# An antibody Fv against a YhcH/YjgK/YiaL family protein

The target, a YhcH/YjgK/YiaL family protein from Rikenellaceae: MKQAFELIASTDWTTMEPGIHELDGKDIYVNVMERELKQKPDAKLEIHNEYIDIQVLIRGEEESFGWSERRELKKPLGEFSVENDIQLFDDVPQTYYTMRPGQFTVLFPEDGHAPMVGEGTVRKIIVKVRK

The starting Fv: VH: EVQLVESGGGLVQPGGSLRLSCAASGFTIYNVNIHWVRQAPGKGLEWVARILPALKLRRYADSVKGRFTISADTSKNTAYLQMNSLRAEDTAVYYCAKFFGSELDPDPDVWGQGTLVTVSS VL: DIQMTQSPSSLSASVGDRVTITCRASQDLLLDDENWLAWYQQKPGKAPKLLIYWGDDLQSGVPSRFSGSGSGTDFTLTISSLQPEDFATYYCQQQLRSPETFGQGTKVEIK

Co-folded model of the target and the binder:
């Protein structure tokens, strides 16, 4: 965790090549993304088991996240994928929150989250830290 | 205009060494992966190595691990491939390349013209 | 490592023919709604030239007769009406994880 924040703070992500960069084998990796945001119905809640997310908005206007407590999720859209460390849900998020450039959110396995909500295009990073 | 230019190829005996250079112009290599890809005569493309200088990340194909070392000098905007303990099967044209990055902040695919390495007694 | 298998290894075709080349990855290449798969064309003595990125997006300056399709592990390059300049070797490459492996290539020859 501390190592991940040190790497985030010490690196200029604004011009970093998009894609996955393995920072410490499979223990810490980053996904650098540039994508158009989506509308609330298209952004599904997801959960992870093996990795903690540190998501940082790098460039754009803002990004909103749907959030629900994992134990409250009732409408799975398939079985948990061990290979991809993910399961999606069709539940309506309990709440939404918004990040601006330079802000970050930390999402644990107990956090159901629906990222990429909003208008326009953003650059963001998703740092995965193995539990 | 974006460009990659390889140099340093030549004839070398088995067990010998060469260092290849990949000079970039029109973009900075610091924040992108620079790859080496080789092609033996009459054969297909084989990925060899990459470096991402900003994060000091290096990766190698199993066929070259322990013998080849990729590096970069960002002040010269140049990547290098140090090839040691060369074998006949390392004979190939060596390309350096930057793969396509992004539509939204264009990051084009770029290949050099290649440099020939011949390992023969 | 992700293995990439192309089929066929070679084919003979005439100008005007529809040509399809397939590529299979040993692992799913879909990440963040994009398939991290590229198609390259290579002519003798030349560096590879990018045709298709992200599985199905046409690179700027590439003729529209080229198209990519598929998702996950199975991908296809299609040339809708083969032209004289299309006789070349074609490679798929996964760009998701190192080593960024290539398929073994498909040589398209004049019949």
């Amino acid at each position: 965790m501390k190592q991940a924040f040190e790497l985030i703070a010490s690196t200029d992500w604004t011009t970093m090549e998009p894609g996955i960069h393995e920072l410490d084998g499979k223990d810490i990796y980053v996904n650098v993304m540039e994508r158009e945001l989506k509308q609330k119905p298209d952004a599904k809640l997801e959960i992870h088991n093996e990795y903690i997310d540190i998501q940082v908005l790098i460039r754009g206007e803002e990004e909103s996240f749907g959030w629900s407590e994992r134990r409250e999720l009732k409408k799975p859209l398939g079985e948990f994928s061990v290979e991809n460390d993910i399961q999606l849900f069709d539940d309506v998020p309990q709440t939404y929150y918004t990040m601006r450039p330079g802000q970050f959110t930390v999402l644990f396995p107990e956090d159901g989250h629906a990222p990429m909500v909003g208008e326009g295009t953003v650059r963001k990073i998703i740092v995965k830290v193995r539990k | 205009e974006v460009q990659l230019v390889e140099s340093g190829g030549g004839l070398v005996q088995p067990g010998g060494s060469l260092r290849l250079s990949c000079a970039a112009s029109g973009f900075t290599i610091y924040n992108v992966n620079i790859h080496w890809v080789r092609q033996a005569p009459g054969k297909g493309l084989e990925w060899v190595a990459r470096i991402l200088p900003a994060l000091k990340l290096r990766r190698y194909a199993d066929s070259v691990k322990g013998r080849f070392t990729i590096s970069a000098d960002t002040s010269k905007n140049t990547a290098y491939l140090q090839m040691n303990s060369l074998r006949a099967e390392d004979t190939a044209v060596y390309y350096c390349a930057k793969f396509f990055g992004s539509e939204l902040d264009p990051d084009p695919d770029v290949w050099g013209q290649g440099t020939l390495v011949t390992v023969s007694s | 490592d992700i293995q990439m298998t192309q089929s066929p290894s070679s084919l003979s075709a005439s100008v005007g023919d529809r040509v399809t080349i397939t590529c299979r990855a040993s692992q799913d290449l879909l990440l963040d709604d994009e398939n991290w798969l590229a198609w390259y064309q290579q002519k003798p003595g030349k560096a590879p030239k990018l045709l298709i990125y992200w599985g199905d997006d046409l690179q700027s300056g590439v003729p529209s007769r080229f198209s990519g399709s598929g998702s996950g592990t199975d991908f296809t390059l299609t040339i809708s009406s083969l032209q004289p300049e299309d006789f070349a070797t074609y490679y798929c490459q996964q760009q998701l994880r190192s080593p960024e492996t290539f398929g073994q290539g498909t040589k398209v020859e004049i019949k």

The site runs from a loop carrying T15, M16, E17 and P18 into the strand I20–L23, with neighboring strands and loops at its edges. The heavy chain covers the loop and much of that strand, while light CDR-L1 reaches I20 and the stretch from N31 to K38.

Numbering is sequential along each chain. Binder residues are marked heavy or light, and unmarked ones belong to the target. Every structure and effect on binding described here is computed, not measured.

## Around the E17 loop

Once heavy N31T/G101R is in place, binding is expected to increase over the starting design. The threonine keeps the asparagine's contacts with T15, M16 and E17 and adds a hydrogen bond to the T15 backbone. Where glycine only grazed P18, the arginine lies against E17 and P18, forming a salt bridge with the former and a backbone hydrogen bond with the latter. Either change could be responsible, and both enter the working design.

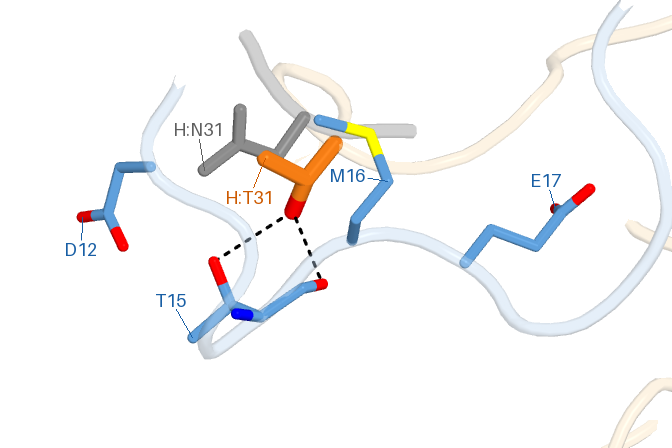
Heavy N31T beside T15, M16 and E17, with the old side chain gray, the new one orange and target residues blue. These views use one predicted model apiece and draw its polar contacts as dashes; a bond that most other predictions lack is treated as absent in the text.

Heavy N33D/L52K is predicted to weaken binding sharply, and the mutant cannot be placed reliably on the target. The asparagine hydrogen-bonded to E17, and the leucine rested on M16 and H21. An aspartate facing a glutamate and a lysine in a largely nonpolar spot are both plausible liabilities. The pair is dropped.

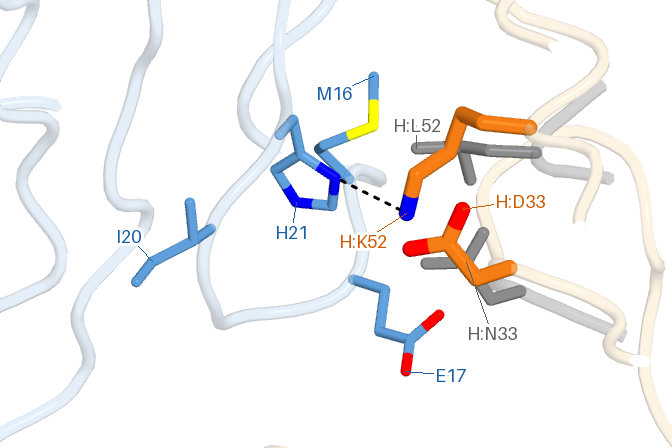
Heavy N33D/L52K with M16, E17, I20 and H21.

## The I20–L23 strand and its neighbors

Taken alone, light R97W is predicted to bind more tightly than the working design. The arginine hardly reached I20 and E22, whereas the tryptophan packs against both and extends to K26 and Y29. Its broad ring probably covers surface that a flexible chain left open. This change is kept.

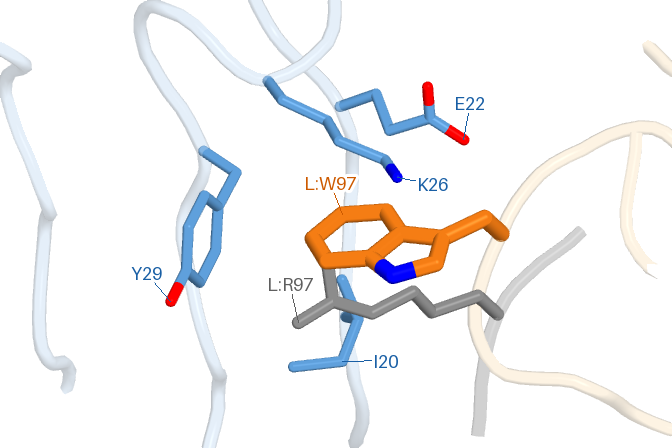
Light R97W with I20, E22, K26 and Y29.

If heavy R101F is made, the binder is predicted to bind worse. In the working design the arginine now lies along E17 and G19 and hydrogen-bonds to the I20 backbone, but the phenylalanine finds no lasting contact. Bulk alone seems a poor substitute for a charged hydrogen-bond donor, and the arginine stays.

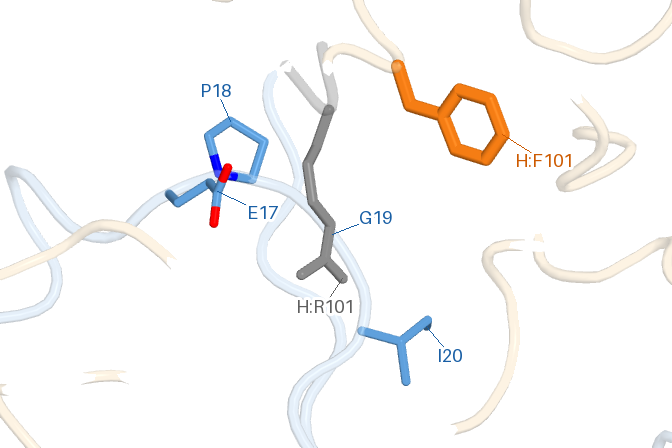
Heavy R101F with E17, P18, G19 and I20.

The mutant heavy L57V/light E34R behaves, as modelled, much like the working design. Shortening the leucine reduces its packing on L23 to a brush with E22 and L23, while heavy L55 picks up L23. The light-chain change trades a salt bridge with R35 for neighboring positive charges. The contacts do not explain why this costs so little, and neither change is kept.

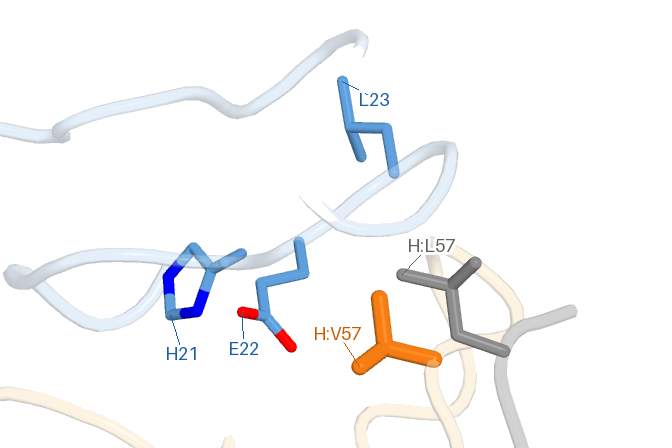
Heavy L57V with H21, E22 and L23.

With light E34Q introduced, predicted affinity holds steady. The glutamine still lies against R35 but gives up the salt bridge. As reversing the charge was also tolerated, this ion pair probably adds little, perhaps because water competes for it. The working design is unchanged.

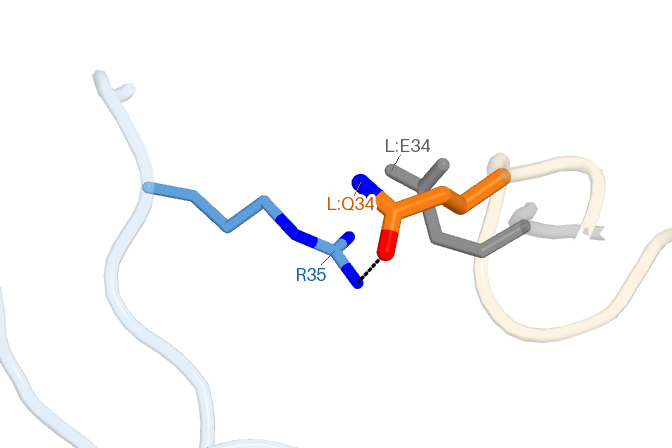
Light E34Q beside target R35.

## From M16 across to E83

Once heavy L52D/A54L is made, binding is expected to fall steeply. The aspartate hydrogen-bonds to H21 but loses the leucine's packing on M16 and H21. Heavy L54 touches M16 as the alanine did, while heavy T31 loses that contact. Both mutants that put a charge at heavy 52 fare badly, suggesting a need for nonpolar cover, though each carries a second change. This one is discarded too.

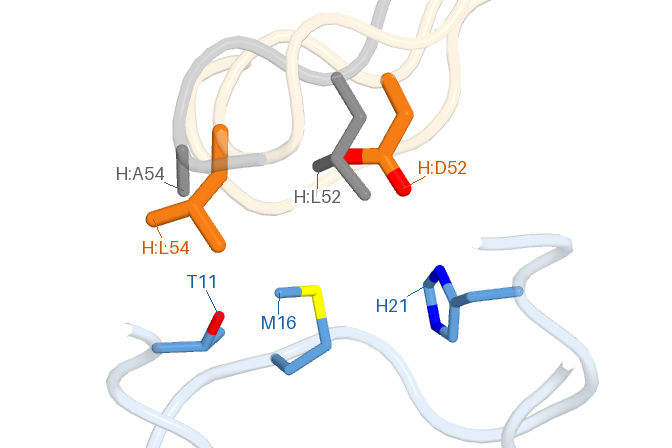
Heavy L52D/A54L with T11, M16 and H21.

The prediction for heavy R101G/light D32S is much weaker binding, with no dependable bound structure. The changes remove the arginine that lay along the E17 loop and the aspartate that hydrogen-bonded to target N31 and, through backbone, to R35. The starting design docked with glycine at heavy 101, so that reversion may not be the whole explanation. Both residues stay as they were.

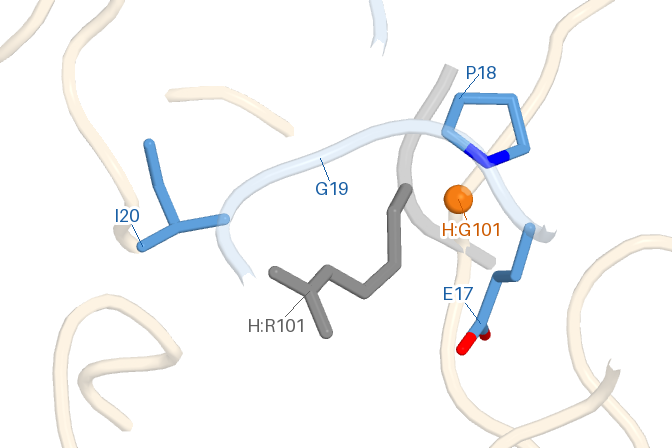
Heavy R101G, laid onto the earlier design's pose, with E17, P18, G19 and I20.

Heavy A54N/light D28I is expected to bind about as tightly as the working design. The asparagine only skims T11 and M16, where alanine packed on M16. The isoleucine rests against E83 and N84, shedding the aspartate's hydrogen bonds to them but also its charge clash with E83. Gains and losses may cancel, and neither change is adopted.

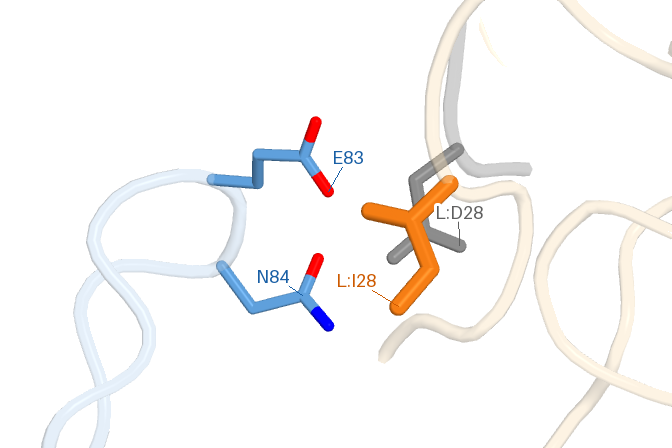
Light D28I with E83 and N84.

## The heavy-chain loops at E17 and H21

If heavy V32Y/N33S is made, the binder is predicted to bind better. The tyrosine packs on E17 as the valine did. The serine preserves the asparagine's hydrogen bonds to E17 but lets go of H21. Meanwhile heavy R50 gains a salt bridge to E17 and a hydrogen bond to H21. The smaller serine may make room for it, although the two changes cannot be separated. Both join the working design.

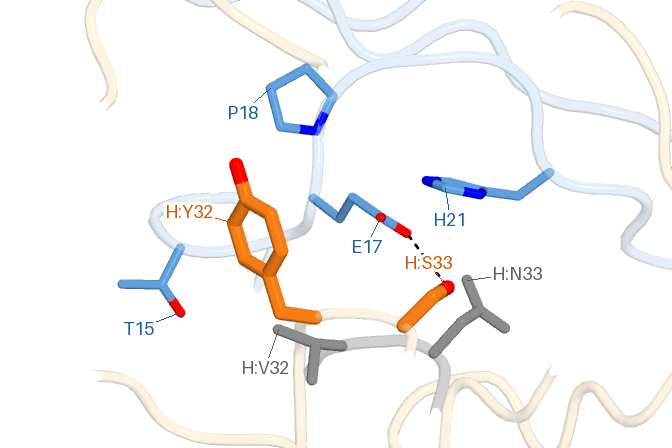
Heavy V32Y/N33S with T15, E17, P18 and H21.

The mutant heavy Y30R/R101F behaves as a severely compromised binder in the prediction. Heavy 30 has no persistent target contact as either tyrosine or arginine. At heavy 101, the phenylalanine loses the packing on E17 and P18 and the salt bridge to E17, and the bridge from heavy R50 goes as well. Leaving E17 without these partners is the likely cost, so the mutant is set aside.

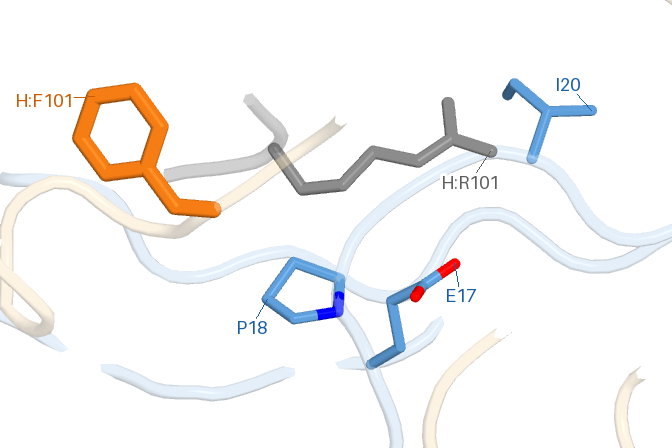
Heavy R101F with E17, P18 and I20.

With heavy L57I/R101F introduced, computed affinity drops a long way. The isoleucine makes only glancing contact with H21 and E22, where leucine packed on H21. This time the phenylalanine does pack on E17 and P18, but it cannot form the salt bridge. That points again to the arginine's polar chemistry, though the isoleucine may share the blame. Neither change is kept.

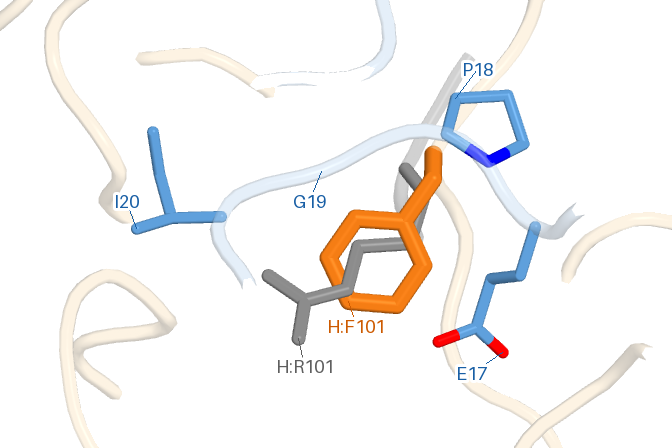
Heavy R101F with E17, P18, G19 and I20.

## CDR-L1 over I20

Once heavy I29V/light L31M is made, binding is expected to stay level. Heavy 29 has no stable contact with the target before or after, and the methionine takes over the leucine's packing on I20. These conservative swaps seem to offer nothing new, and the working design stands.

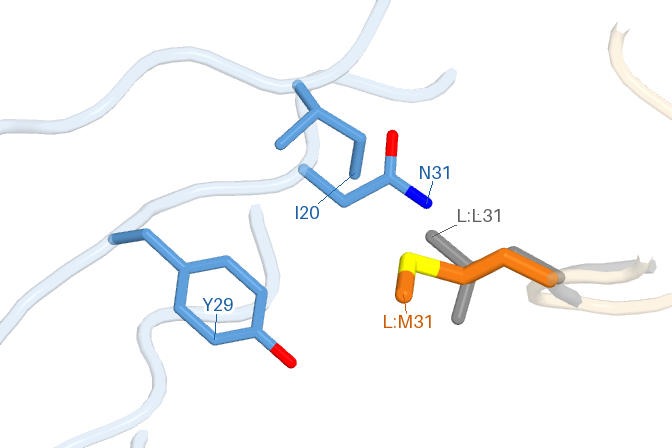
Light L31M with target I20, Y29 and N31.

Light Q27Y/L31Y is predicted to leave binding about the same. Light Y27 keeps the glutamine's packing on E83 and adds a hydrogen bond to its backbone. Light Y31 still covers I20, and also touches target N31 and hydrogen-bonds to Y29. However, light D28 loses its packing on N84, and light W36 slips off G19, which may offset the gains. The pair is not adopted.

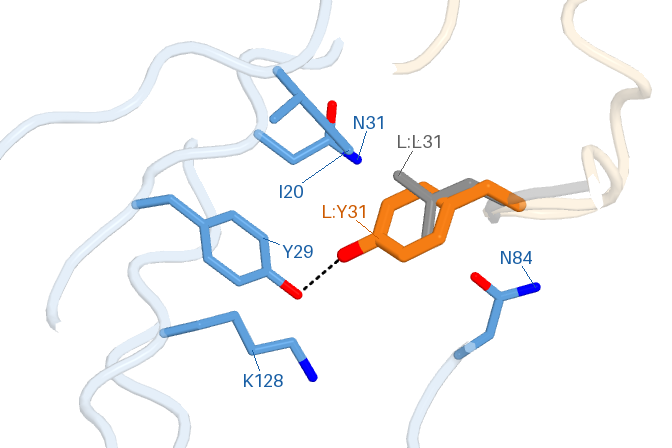
Light L31Y with target I20, Y29, N31 and N84.

## The whole interface

The best design carries heavy N31T/V32Y/N33S/G101R and light R97W. Its interface is modelled with confidence, and it is predicted to bind far better than the start.

Its sequence: VH: EVQLVESGGGLVQPGGSLRLSCAASGFTIYTYSIHWVRQAPGKGLEWVARILPALKLRRYADSVKGRFTISADTSKNTAYLQMNSLRAEDTAVYYCAKFFRSELDPDPDVWGQGTLVTVSS VL: DIQMTQSPSSLSASVGDRVTITCRASQDLLLDDENWLAWYQQKPGKAPKLLIYWGDDLQSGVPSRFSGSGSGTDFTLTISSLQPEDFATYYCQQQLWSPETFGQGTKVEIK

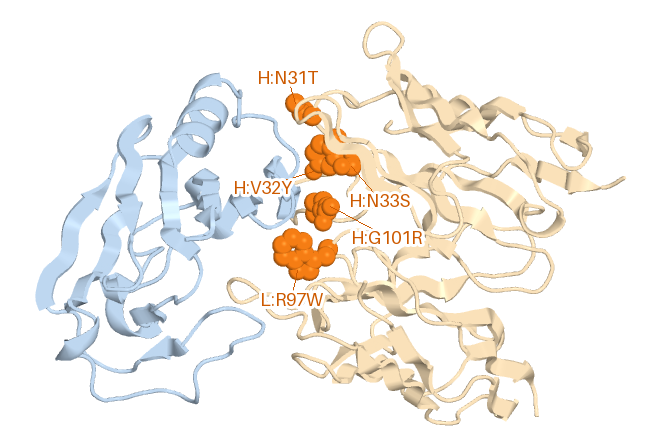
The final complex, with the target pale blue, the binder pale orange and side chains that differ from the start as orange spheres.

The predictions favor a binder that surrounds E17 with positive charge and hydrogen bonds. Arginine at heavy 101 has the clearest support, joined by heavy R50 and by heavy T31, Y32 and S33 along the loop. They also favor a broad aromatic at light 97, over I20, E22, K26 and Y29. More tentatively, they favor leucine at heavy 52 on M16 and H21, and retaining light D32.

Light 34 tolerates acidic, neutral or basic side chains, and light 31 accepts leucine, methionine or tyrosine, but extra contacts at the light-chain edge bring no predicted gain. The predictions argue against phenylalanine or glycine at heavy 101, and suggest caution with charge at heavy 52 or an acid at heavy 33, facing E17.